Researcher: How does a nanobody grip a helical surface where acidic and basic side chains crowd around leucines and aromatic rings? The target is a tetratricopeptide repeat protein from unclassified Euryarchaeota, possibly just one domain of it.

Target sequence: MARTRKASHDFPTDEDFVDTLRARLRGDPTDLDGLMALGVWLLDRDQPDKALECFHRITRKDAAYPGIWRLKARAFEALGDHESADLCRKRGLDKHS

Starting nanobody: EVQLVESGGGLVQPGGSLRLSCAASGRGFSRYEVGWFRQAPGQEREFVALIGGVGLYTDYSDSAKGRFTISRDNAKNTVYLQMNSLKPEDTGVYFCAARPYSGTEYDYWGQGTQVTVSS

Co-folded model of the target and the binder:
């Protein structure tokens, strides 16, 4: 069911966007771009633990996926886990060298 | 840092069931992927099942599909492996292992619990 915050003929609702992503991921659980998009959406909705799980599924397949360690660090910062965030930032530098 | 302790192993007849527990100590257990692995004497350790930190995804080996269910209760810092329809080939030492979301490897391992399926 679409949220009614904004009326838009060409703008998908927040629910439509995430439902589309979930359907893509049911059809292809290794869709890394889909996982990234879902993870960012979750992070923007203050669900960093679930976002981090999406990002981890990416690094399981491709630890060099662009920007993924910075995204993990953002999720860890939101969880208050500064040490893990620092480790993620360090790994992002190593992967880009 | 996490420490893992397995429990729930034992001797069971073919067709029986066991529930293994992996109790974790340490902070941030929901930020670890947890896997179950098993090892029979003289064989390499093999993957059985895994579960994500908040439980949004699971995966199973071919031999476990349909018979085993992995679950977690983060309020209790525990991961479970429900094993049904057990067969003699399921015999082995079962280990839980944790893979931190800040890393790339299963860095933390429990001591193992013995499962023996024998008539």
């Amino acid at each position: 069911m679409a949220r009614t915050r904004k009326a838009s003929h060409d703008f998908p609702t927040d629910e439509d966007f995430v439902d589309t992503l979930r359907a893509r991921l049911r059809g292809d659980p290794t869709d890394l771009d889909g996982l990234m998009a879902l993870g960012v959406w979750l992070l923007d909705r203050d669900q960093p633990d679930k976002a981090l799980e999406c990002f981890h599924r990416i690094t399981r397949k491709d630890a060099a996926y662009p920007g993924i360690w910075r995204l993990k660090a953002r999720a860890f910062e939101a969880l208050g886990d500064h040490e893990s965030a620092d480790l993620c930032r360090k790994r992002g530098l190593d992967k880009h060298s | 840092e996490v420490q893992l302790v397995e429990s729930g192993g034992g001797l069971v007849q073919p067709g029986g069931s066991l529930r293994l527990s992996c109790a974790a100590s340490g902070r941030g257990f929901s930020r670890y992927e947890v896997g179950w692995f098993r090892q029979a004497p003289g064989q390499e350790r093999e993957f059985v099942a895994l579960i994500g930190g908040v439980g949004l995804y699971t995966d199973y080996s071919d031999s476990a599909k349909g018979r085993f269910t992995i679950s977690r209760d983060n309020a209790k810092n525990t991961v479970y492996l429900q094993m049904n329809s057990l067969k003699p080939e399921d015999t082995g030492v079962y280990f839980c292992a944790a893979r931190p979301y800040s890393g790339t490897e299963y860095d933390y391992w429990g001591q193992g619990t013995q499962v023996t399926v024998s008539s």

Modeller: It has to cover the greasy parts while giving the polar groups partners. Nothing here is measured in a lab: every structure and effect is a computed prediction. Numbering runs sequentially along each chain, with no antibody scheme. Changed residues are the binder's, and those they touch are the target's. Each mutant is compared with the baseline, the best design so far.

Researcher: In CDR2, Leu56 lies against Lys50 and Glu53, and Tyr57 against Glu53, Arg57 and Arg60; both backbones hydrogen-bond to Glu53. Gly103 in CDR3 grazes Trp69, Lys72 and Arg91. Rate Leu56 to Pro, Tyr57 to Gly and Gly103 to Gln together.

Modeller: They hurt badly in the prediction, leaving no reliable pose. Proline lacks a backbone NH and glycine has no side chain, so CDR2 may lose its grip, though no change is isolated.

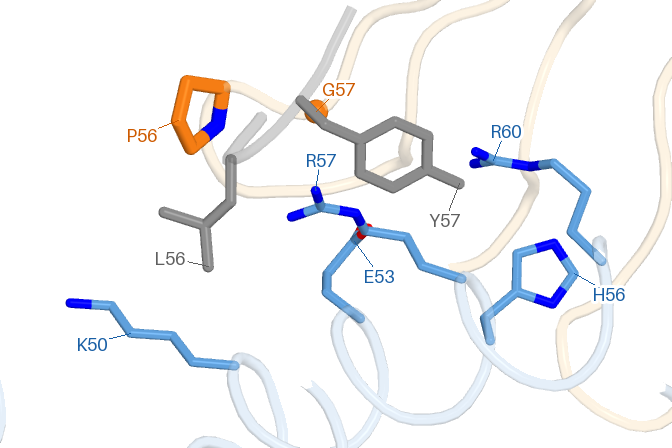
Leu56 to Pro and Tyr57 to Gly near target Lys50, Glu53, Arg57 and Arg60, with old side chains gray, new ones orange and target residues blue. In every panel, a dashed line is a polar contact in that particular model; some don't hold up in repeat predictions, and the text doesn't count them.

Researcher: Tyr101 in CDR3 sits against Leu52, Glu53, His56 and Phe76, hydrogen-bonding to Glu53 and, through its backbone, Lys72. Does Tyr101 to Trp damage the interface?

Modeller: Yes, predicted binding suffers severely, with no dependable placement. Tryptophan is larger and lacks the hydroxyl, so the site probably needs a closer fit than just any aromatic ring.

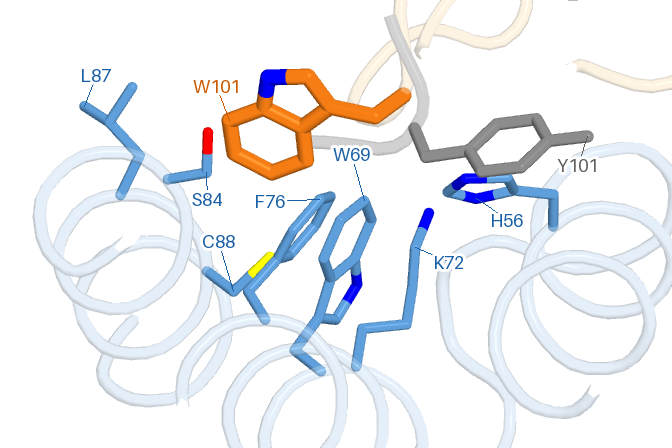
Tyr101 to Trp among target His56, Trp69, Lys72 and Phe76.

Researcher: Neighbouring Ser102 touches Phe76, Ser84 and Leu87, with a backbone bond to Arg91. Does Ser102 to Ala with Tyr101 to Lys weaken or strengthen binding?

Modeller: The pair is predicted to weaken it greatly, and the pose becomes uncertain. Lysine would replace a well-packed ring with a flexible cation near the target's Lys72, although alanine may share the blame.

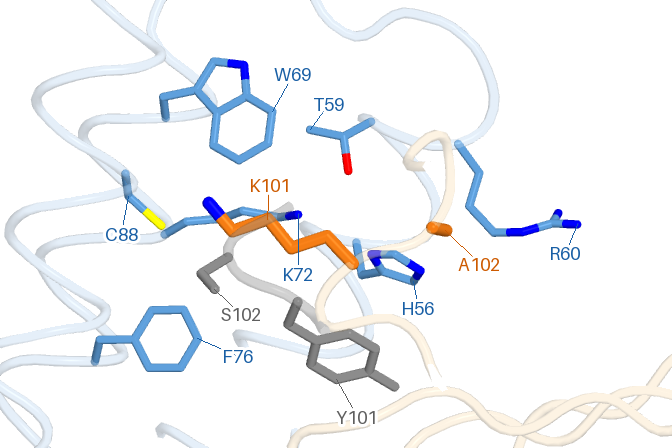
Tyr101 to Lys and Ser102 to Ala, overlaid on the baseline pose near target His56, Lys72 and Phe76.

Researcher: In CDR2, Leu50 brushes Arg60, while Val54 contacts Asp49, Lys50 and Glu53. Assess Leu50 to Ile with Val54 to Phe.

Modeller: Likely to lose affinity, by prediction. Ile50 still brushes Arg60. Phe54 keeps Asp49 and a backbone bond to Glu53 but stops packing against Lys50 and Glu53, and the binder's Tyr101 loses its Glu53 bond. The ring may be too bulky here.

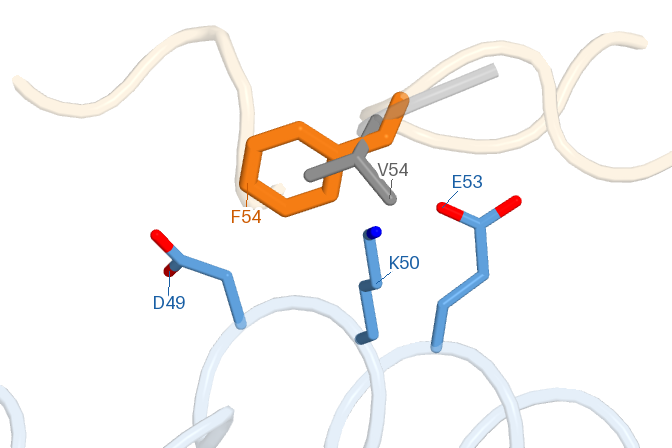
Val54 to Phe beside target Asp49, Lys50 and Glu53.

Researcher: Gly52 and Gly55 in CDR2 only skim Glu53, and Gly103 is similarly loose. Would Gly52 to Ser, Gly55 to Met and Gly103 to Ser mature affinity?

Modeller: Yes, computed affinity improves, making this the baseline. Ser52 hydrogen-bonds to Glu53, Met55 adds a backbone bond there and lies along Lys50 and Glu53, and Ser103 makes only light contact. The binder's Leu50 gains packing while its Arg31 and Leu56 lose some. Surrounding the glutamate more fully plausibly helps, but the credit belongs to the set.

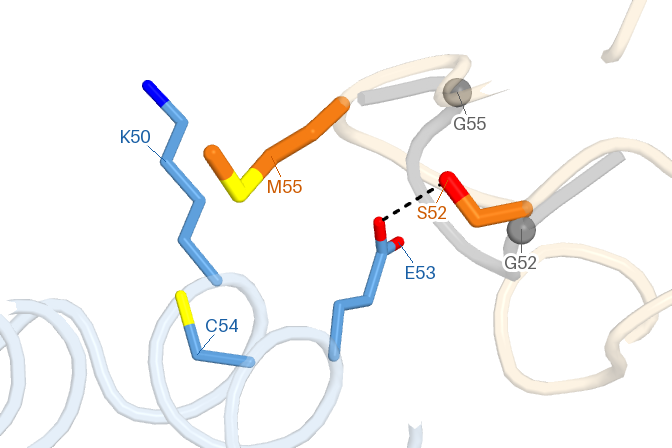
Gly52 to Ser and Gly55 to Met beside target Lys50, Glu53 and Cys54.

Researcher: Pro100 in CDR3 has slight contact with His56. Rate Pro100 to Ser.

Modeller: It helps in the prediction and joins the baseline. Ser100 merely grazes His56 and Phe76, while the binder's Thr104 now reaches Arg91. Direct contacts explain little; removing proline may let the loop settle better.

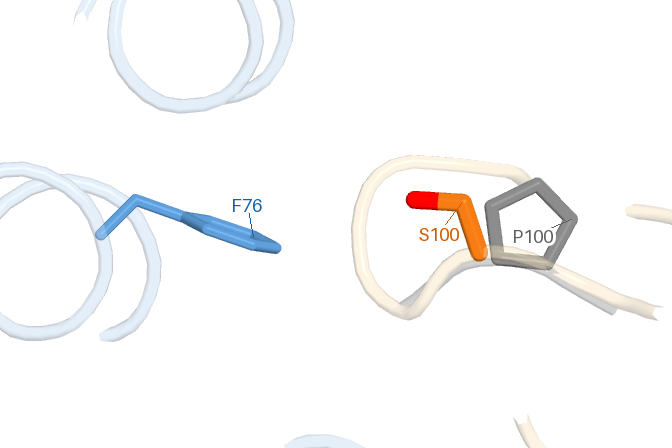
Pro100 to Ser near target Phe76.

Researcher: Ser52 bonds to Glu53, and Arg99 in CDR3 rests on His56. Does Ser52 to Gly with Arg99 to Ala damage the interface?

Modeller: No, predicted binding holds, and the baseline stays. The serine's bond disappears, Ala99 has no lasting contact, and the binder's Glu33 trades its His56 hydrogen bond for packing. Either neither side chain is essential, or removing a positive charge near the target's Arg60 offsets the losses.

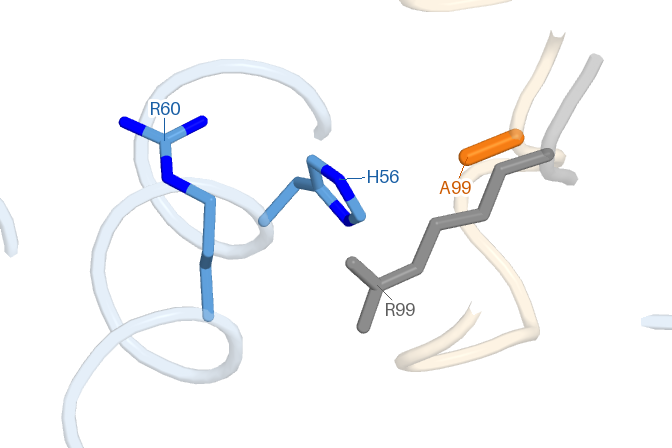
Arg99 to Ala near target His56 and Arg60.

Researcher: Arg31 in CDR1 now only brushes Leu79 and Asp81, while Tyr101 keeps its seat between His56 and Phe76. Does Arg31 to Ile with Tyr101 to Asn weaken or strengthen binding?

Modeller: Modelled binding weakens sharply, without a trustworthy pose. Asparagine is probably too small and polar to replace the ring; isoleucine's effect is unresolved.

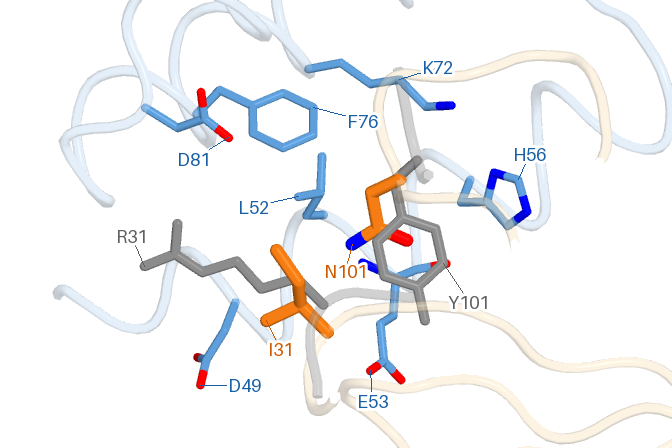
Arg31 to Ile and Tyr101 to Asn, overlaid on the baseline pose near target Leu52, His56, Phe76 and Asp81.

Researcher: Assess Arg31 to Tyr with Arg99 to Glu, replacing that light CDR1 contact and the arginine on His56.

Modeller: Predicted affinity falls. Tyr31 meets Asp49, and Glu99 gains a hydrogen bond to His56 and a salt bridge with Arg60. However, the binder's Glu33 loses its His56 bond and its Thr104 leaves Arg91. The two glutamates may compete for the same partners.

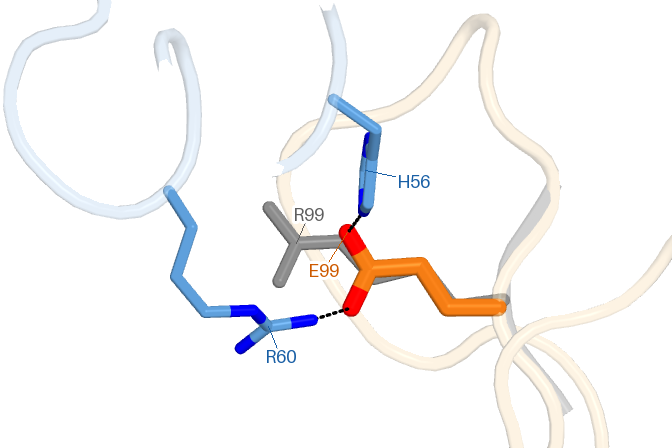
Arg99 to Glu beside target His56 and Arg60.

Researcher: Arg99 still lies on His56, and Ser102 on Phe76 and Ser84. Would Arg99 to Met with Ser102 to Thr mature affinity?

Modeller: Yes, as predicted affinity goes, and both enter the baseline. Met99 covers His56 without a charge. Thr102 keeps the backbone bond to Arg91 and adds Leu87 and Cys88, suggesting its methyl fills a small hollow. The binder's Arg31 regains a salt bridge with Asp81, though its Tyr101 loses the Glu53 bond. Either change could drive the gain.

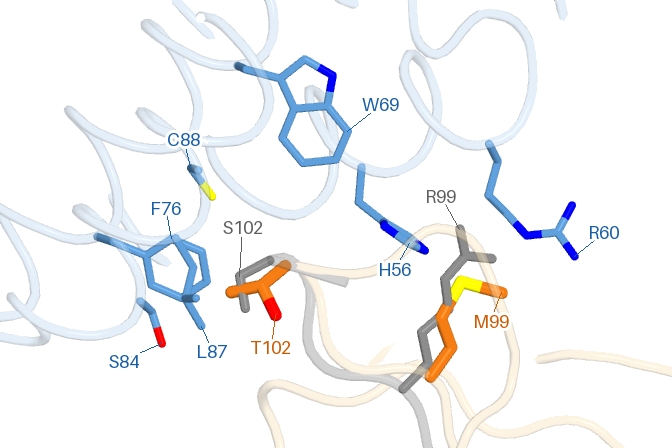
Arg99 to Met and Ser102 to Thr near target His56, Phe76, Ser84, Leu87 and Cys88.

Researcher: Besides that salt bridge, Arg31 now leans on Leu79. Rate Arg31 to Tyr alone.

Modeller: Neutral in the prediction, so it isn't kept. Tyr31 covers Leu52 and Leu79, and the binder's Tyr101 recovers its Glu53 bond while its Val54 leaves Lys50. Hydrophobic contact apparently compensates for the lost ion pair.

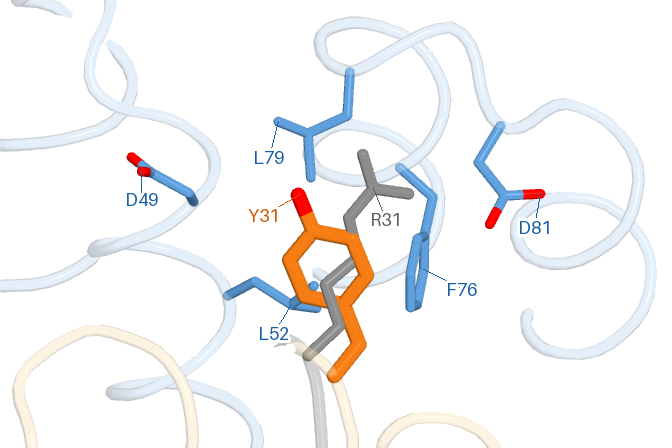
Arg31 to Tyr near target Leu52, Leu79 and Asp81.

Researcher: Thr102 nestles among Phe76, Ser84, Leu87 and Cys88. Does Thr102 to Leu damage the interface?

Modeller: Yes, binding is expected to suffer. Leu102 retains Phe76, Leu87 and the Arg91 bond but loses Ser84 and Cys88, and the binder's Tyr101 comes off Phe76. Despite new contacts elsewhere, leucine seems too large for this hollow.

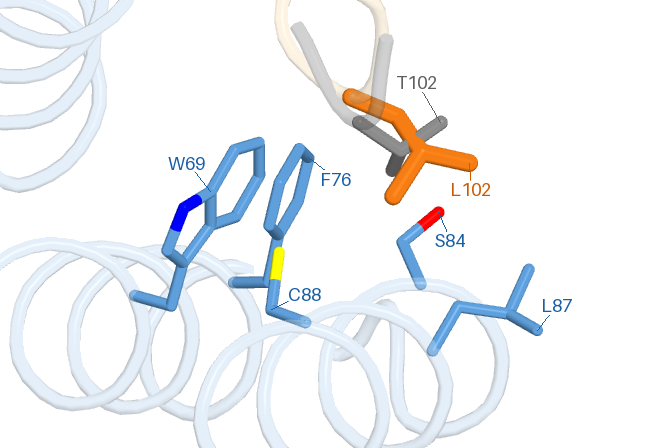
Thr102 to Leu among target Phe76, Ser84, Leu87 and Cys88.

Researcher: Gly28 in CDR1 has no persistent contact, Arg31 touches Leu79 and Asp81, and Gly53 in CDR2 bonds to Glu53 through its backbone. Do Gly28 to Thr, Arg31 to Tyr and Gly53 to Ala weaken or strengthen binding?

Modeller: They strengthen predicted binding and become the baseline. Tyr31 spans Asp49, Leu52 and Leu79, Ala53 keeps the backbone bond, and the binder's Tyr101 bonds to Glu53 again. Thr28 stays clear of the target. Since tyrosine alone is neutral, the glycine replacements probably contribute, perhaps by steadying the loops.

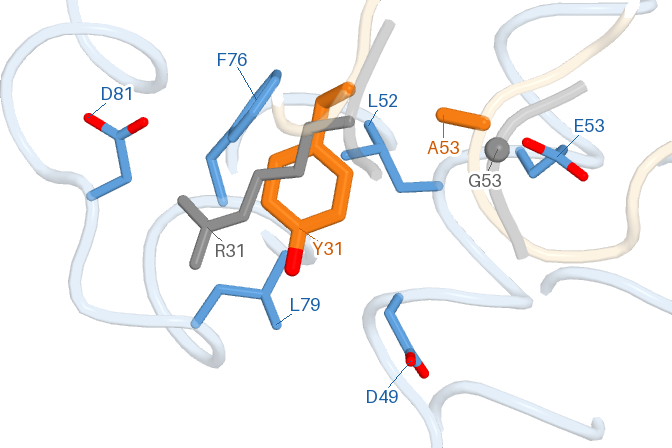
Arg31 to Tyr and Gly53 to Ala near target Asp49, Leu52, Glu53 and Leu79.

Researcher: Tyr57 now rests on Arg57, Tyr101 holds its usual site, and Ser103 skims His56, Trp69, Lys72 and Arg91. Assess Tyr57 to Leu, Tyr101 to Trp and Ser103 to Tyr.

Modeller: A large predicted loss of affinity, with no convincing pose. Trp101 alone is very damaging on the starting design, so it could account for this; the others can't be judged separately.

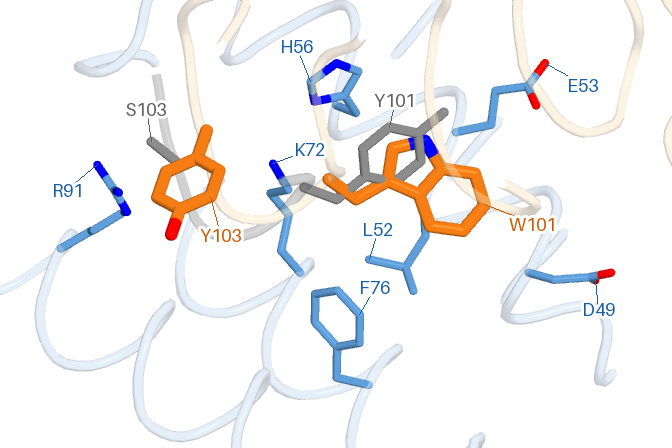
Tyr101 to Trp and Ser103 to Tyr near target Glu53, His56, Lys72, Phe76 and Arg91.

Researcher: Met55 lies along Lys50 and Glu53, and Tyr101 touches Glu53 too. Would Met55 to Leu with Tyr101 to Asn mature affinity?

Modeller: No, computed affinity erodes drastically and the placement is unreliable. Both mutants with Asn101 fare this way, which points more to the missing ring than to the conservative leucine change.

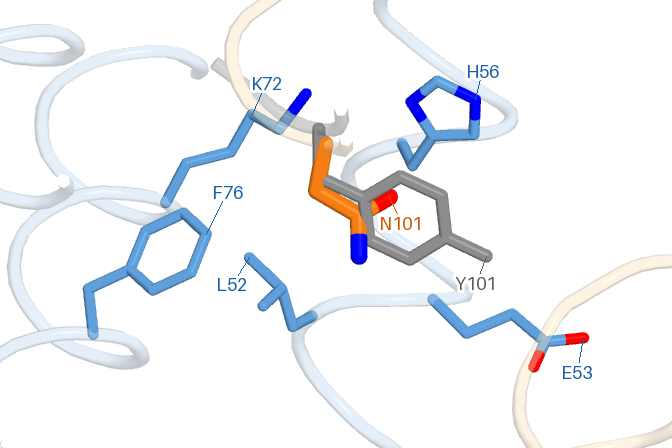
Tyr101 to Asn near target Leu52, Glu53, His56, Lys72 and Phe76.

Researcher: Ser52 touches and hydrogen-bonds to Glu53. Rate Ser52 to Leu.

Modeller: Predicted to be neutral, so serine stays. The binder's Leu52 gives up the bond but lies against Glu53, His56 and Arg57. Wider packing seems a fair exchange.

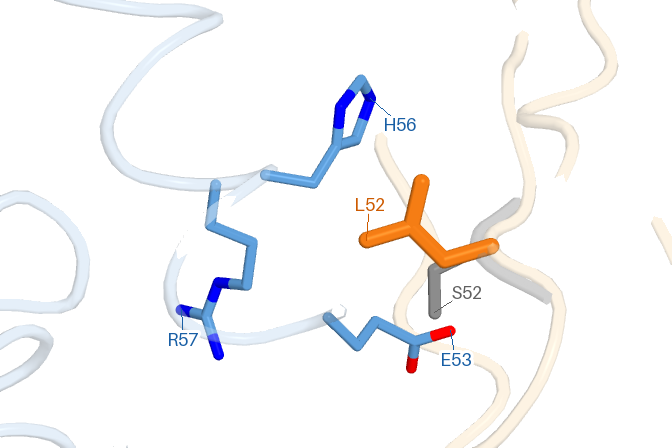
Ser52 to Leu beside target Glu53, His56 and Arg57.

Researcher: Arg27 in CDR1 grazes Asp81 and Glu83, and Thr104 in CDR3 sits on Trp69. Does Arg27 to His with Thr104 to Phe damage the interface?

Modeller: Yes, modelled binding suffers heavily, and no pose is credible. Phenylalanine may crowd Trp69, or histidine may forfeit attraction to the acidic pair; this mutant can't distinguish them.

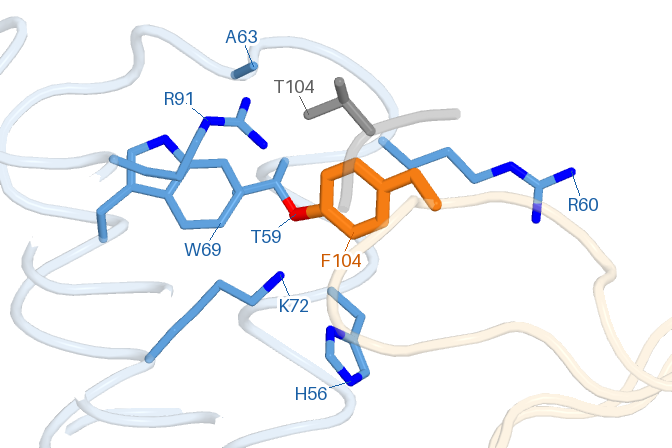
Thr104 to Phe near target Thr59, Trp69, Lys72 and Arg91.

Researcher: Glu33 in CDR1 hydrogen-bonds to His56 and forms a salt bridge with Arg60. Does Glu33 to Lys weaken or strengthen binding?

Modeller: It weakens predicted binding enormously, leaving the pose undetermined. Reversing the charge presumably turns attraction to Arg60 into repulsion.

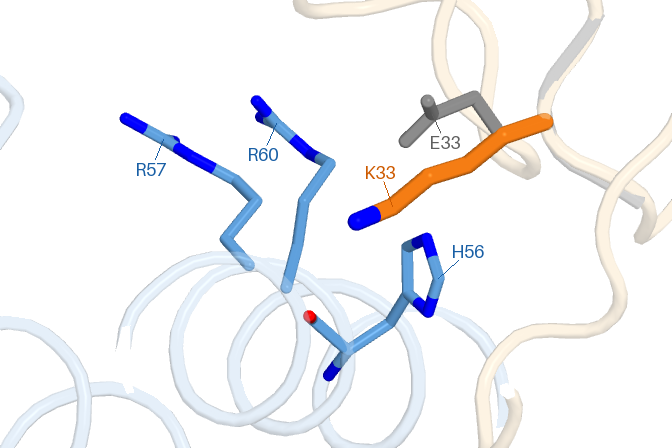
Glu33 to Lys, overlaid on the baseline pose near target His56, Arg57 and Arg60.

Researcher: Arg27 skims Asp81 and Glu83, Tyr31 covers Asp49, Leu52 and Leu79, and Tyr101 adjoins His56 and Phe76. Assess Arg27 to Asn, Tyr31 to Met and Tyr101 to Ile.

Modeller: Expected affinity drops steeply, again without a reliable pose. Isoleucine offers neither a flat ring nor a hydroxyl, a plausible cause, though the CDR1 changes may contribute.

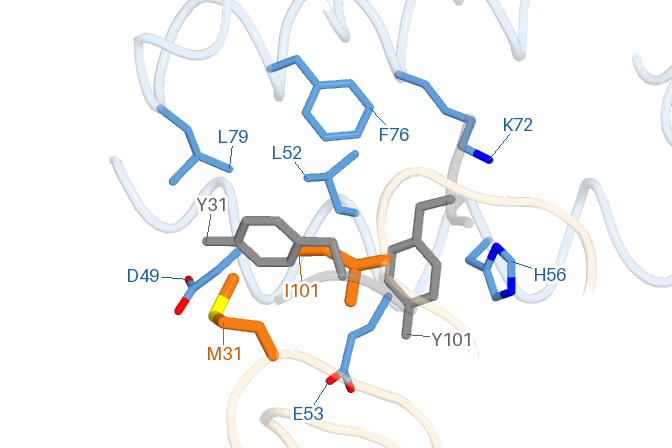
Tyr31 to Met and Tyr101 to Ile near target Leu52, His56, Phe76 and Leu79.

Researcher: Which design comes out best, and what does this target want?

Modeller: The baseline carrying Thr28, Tyr31, Ser52, Ala53, Met55, Met99, Ser100, Thr102 and Ser103. Its predicted interface is confident and far better than the start's.

Final sequence: EVQLVESGGGLVQPGGSLRLSCAASGRTFSYYEVGWFRQAPGQEREFVALISAVMLYTDYSDSAKGRFTISRDNAKNTVYLQMNSLKPEDTGVYFCAAMSYTSTEYDYWGQGTQVTVSS

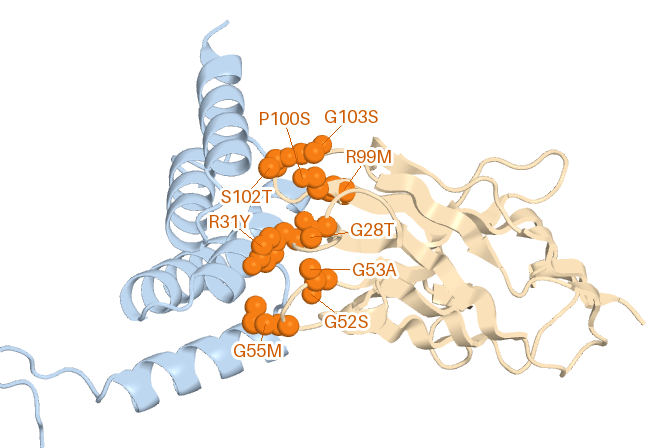
The final complex, with the target pale blue, the binder pale orange and side chains that differ from the start as orange spheres.

The predictions favor tyrosine at binder position 101, against the target's Leu52, Glu53, His56 and Phe76; every mutant replacing it fares far worse. They favor an acid at 33 facing the target's His56 and Arg60, and a CDR2 whose backbone at 53 to 55 bonds to the target's Glu53, with compact Val54 and with Met55 alongside. Position 102 suits small, branched threonine, 99 suits uncharged methionine, and 100 prefers serine to proline. Positions 31 and 52 accept either polar bonds or hydrophobic packing.

They argue against lysine at 33 and leucine at 102. Less certainly, because these come with other changes, avoid phenylalanine at 54 or 104, a second acid at 99, and proline and glycine at 56 and 57.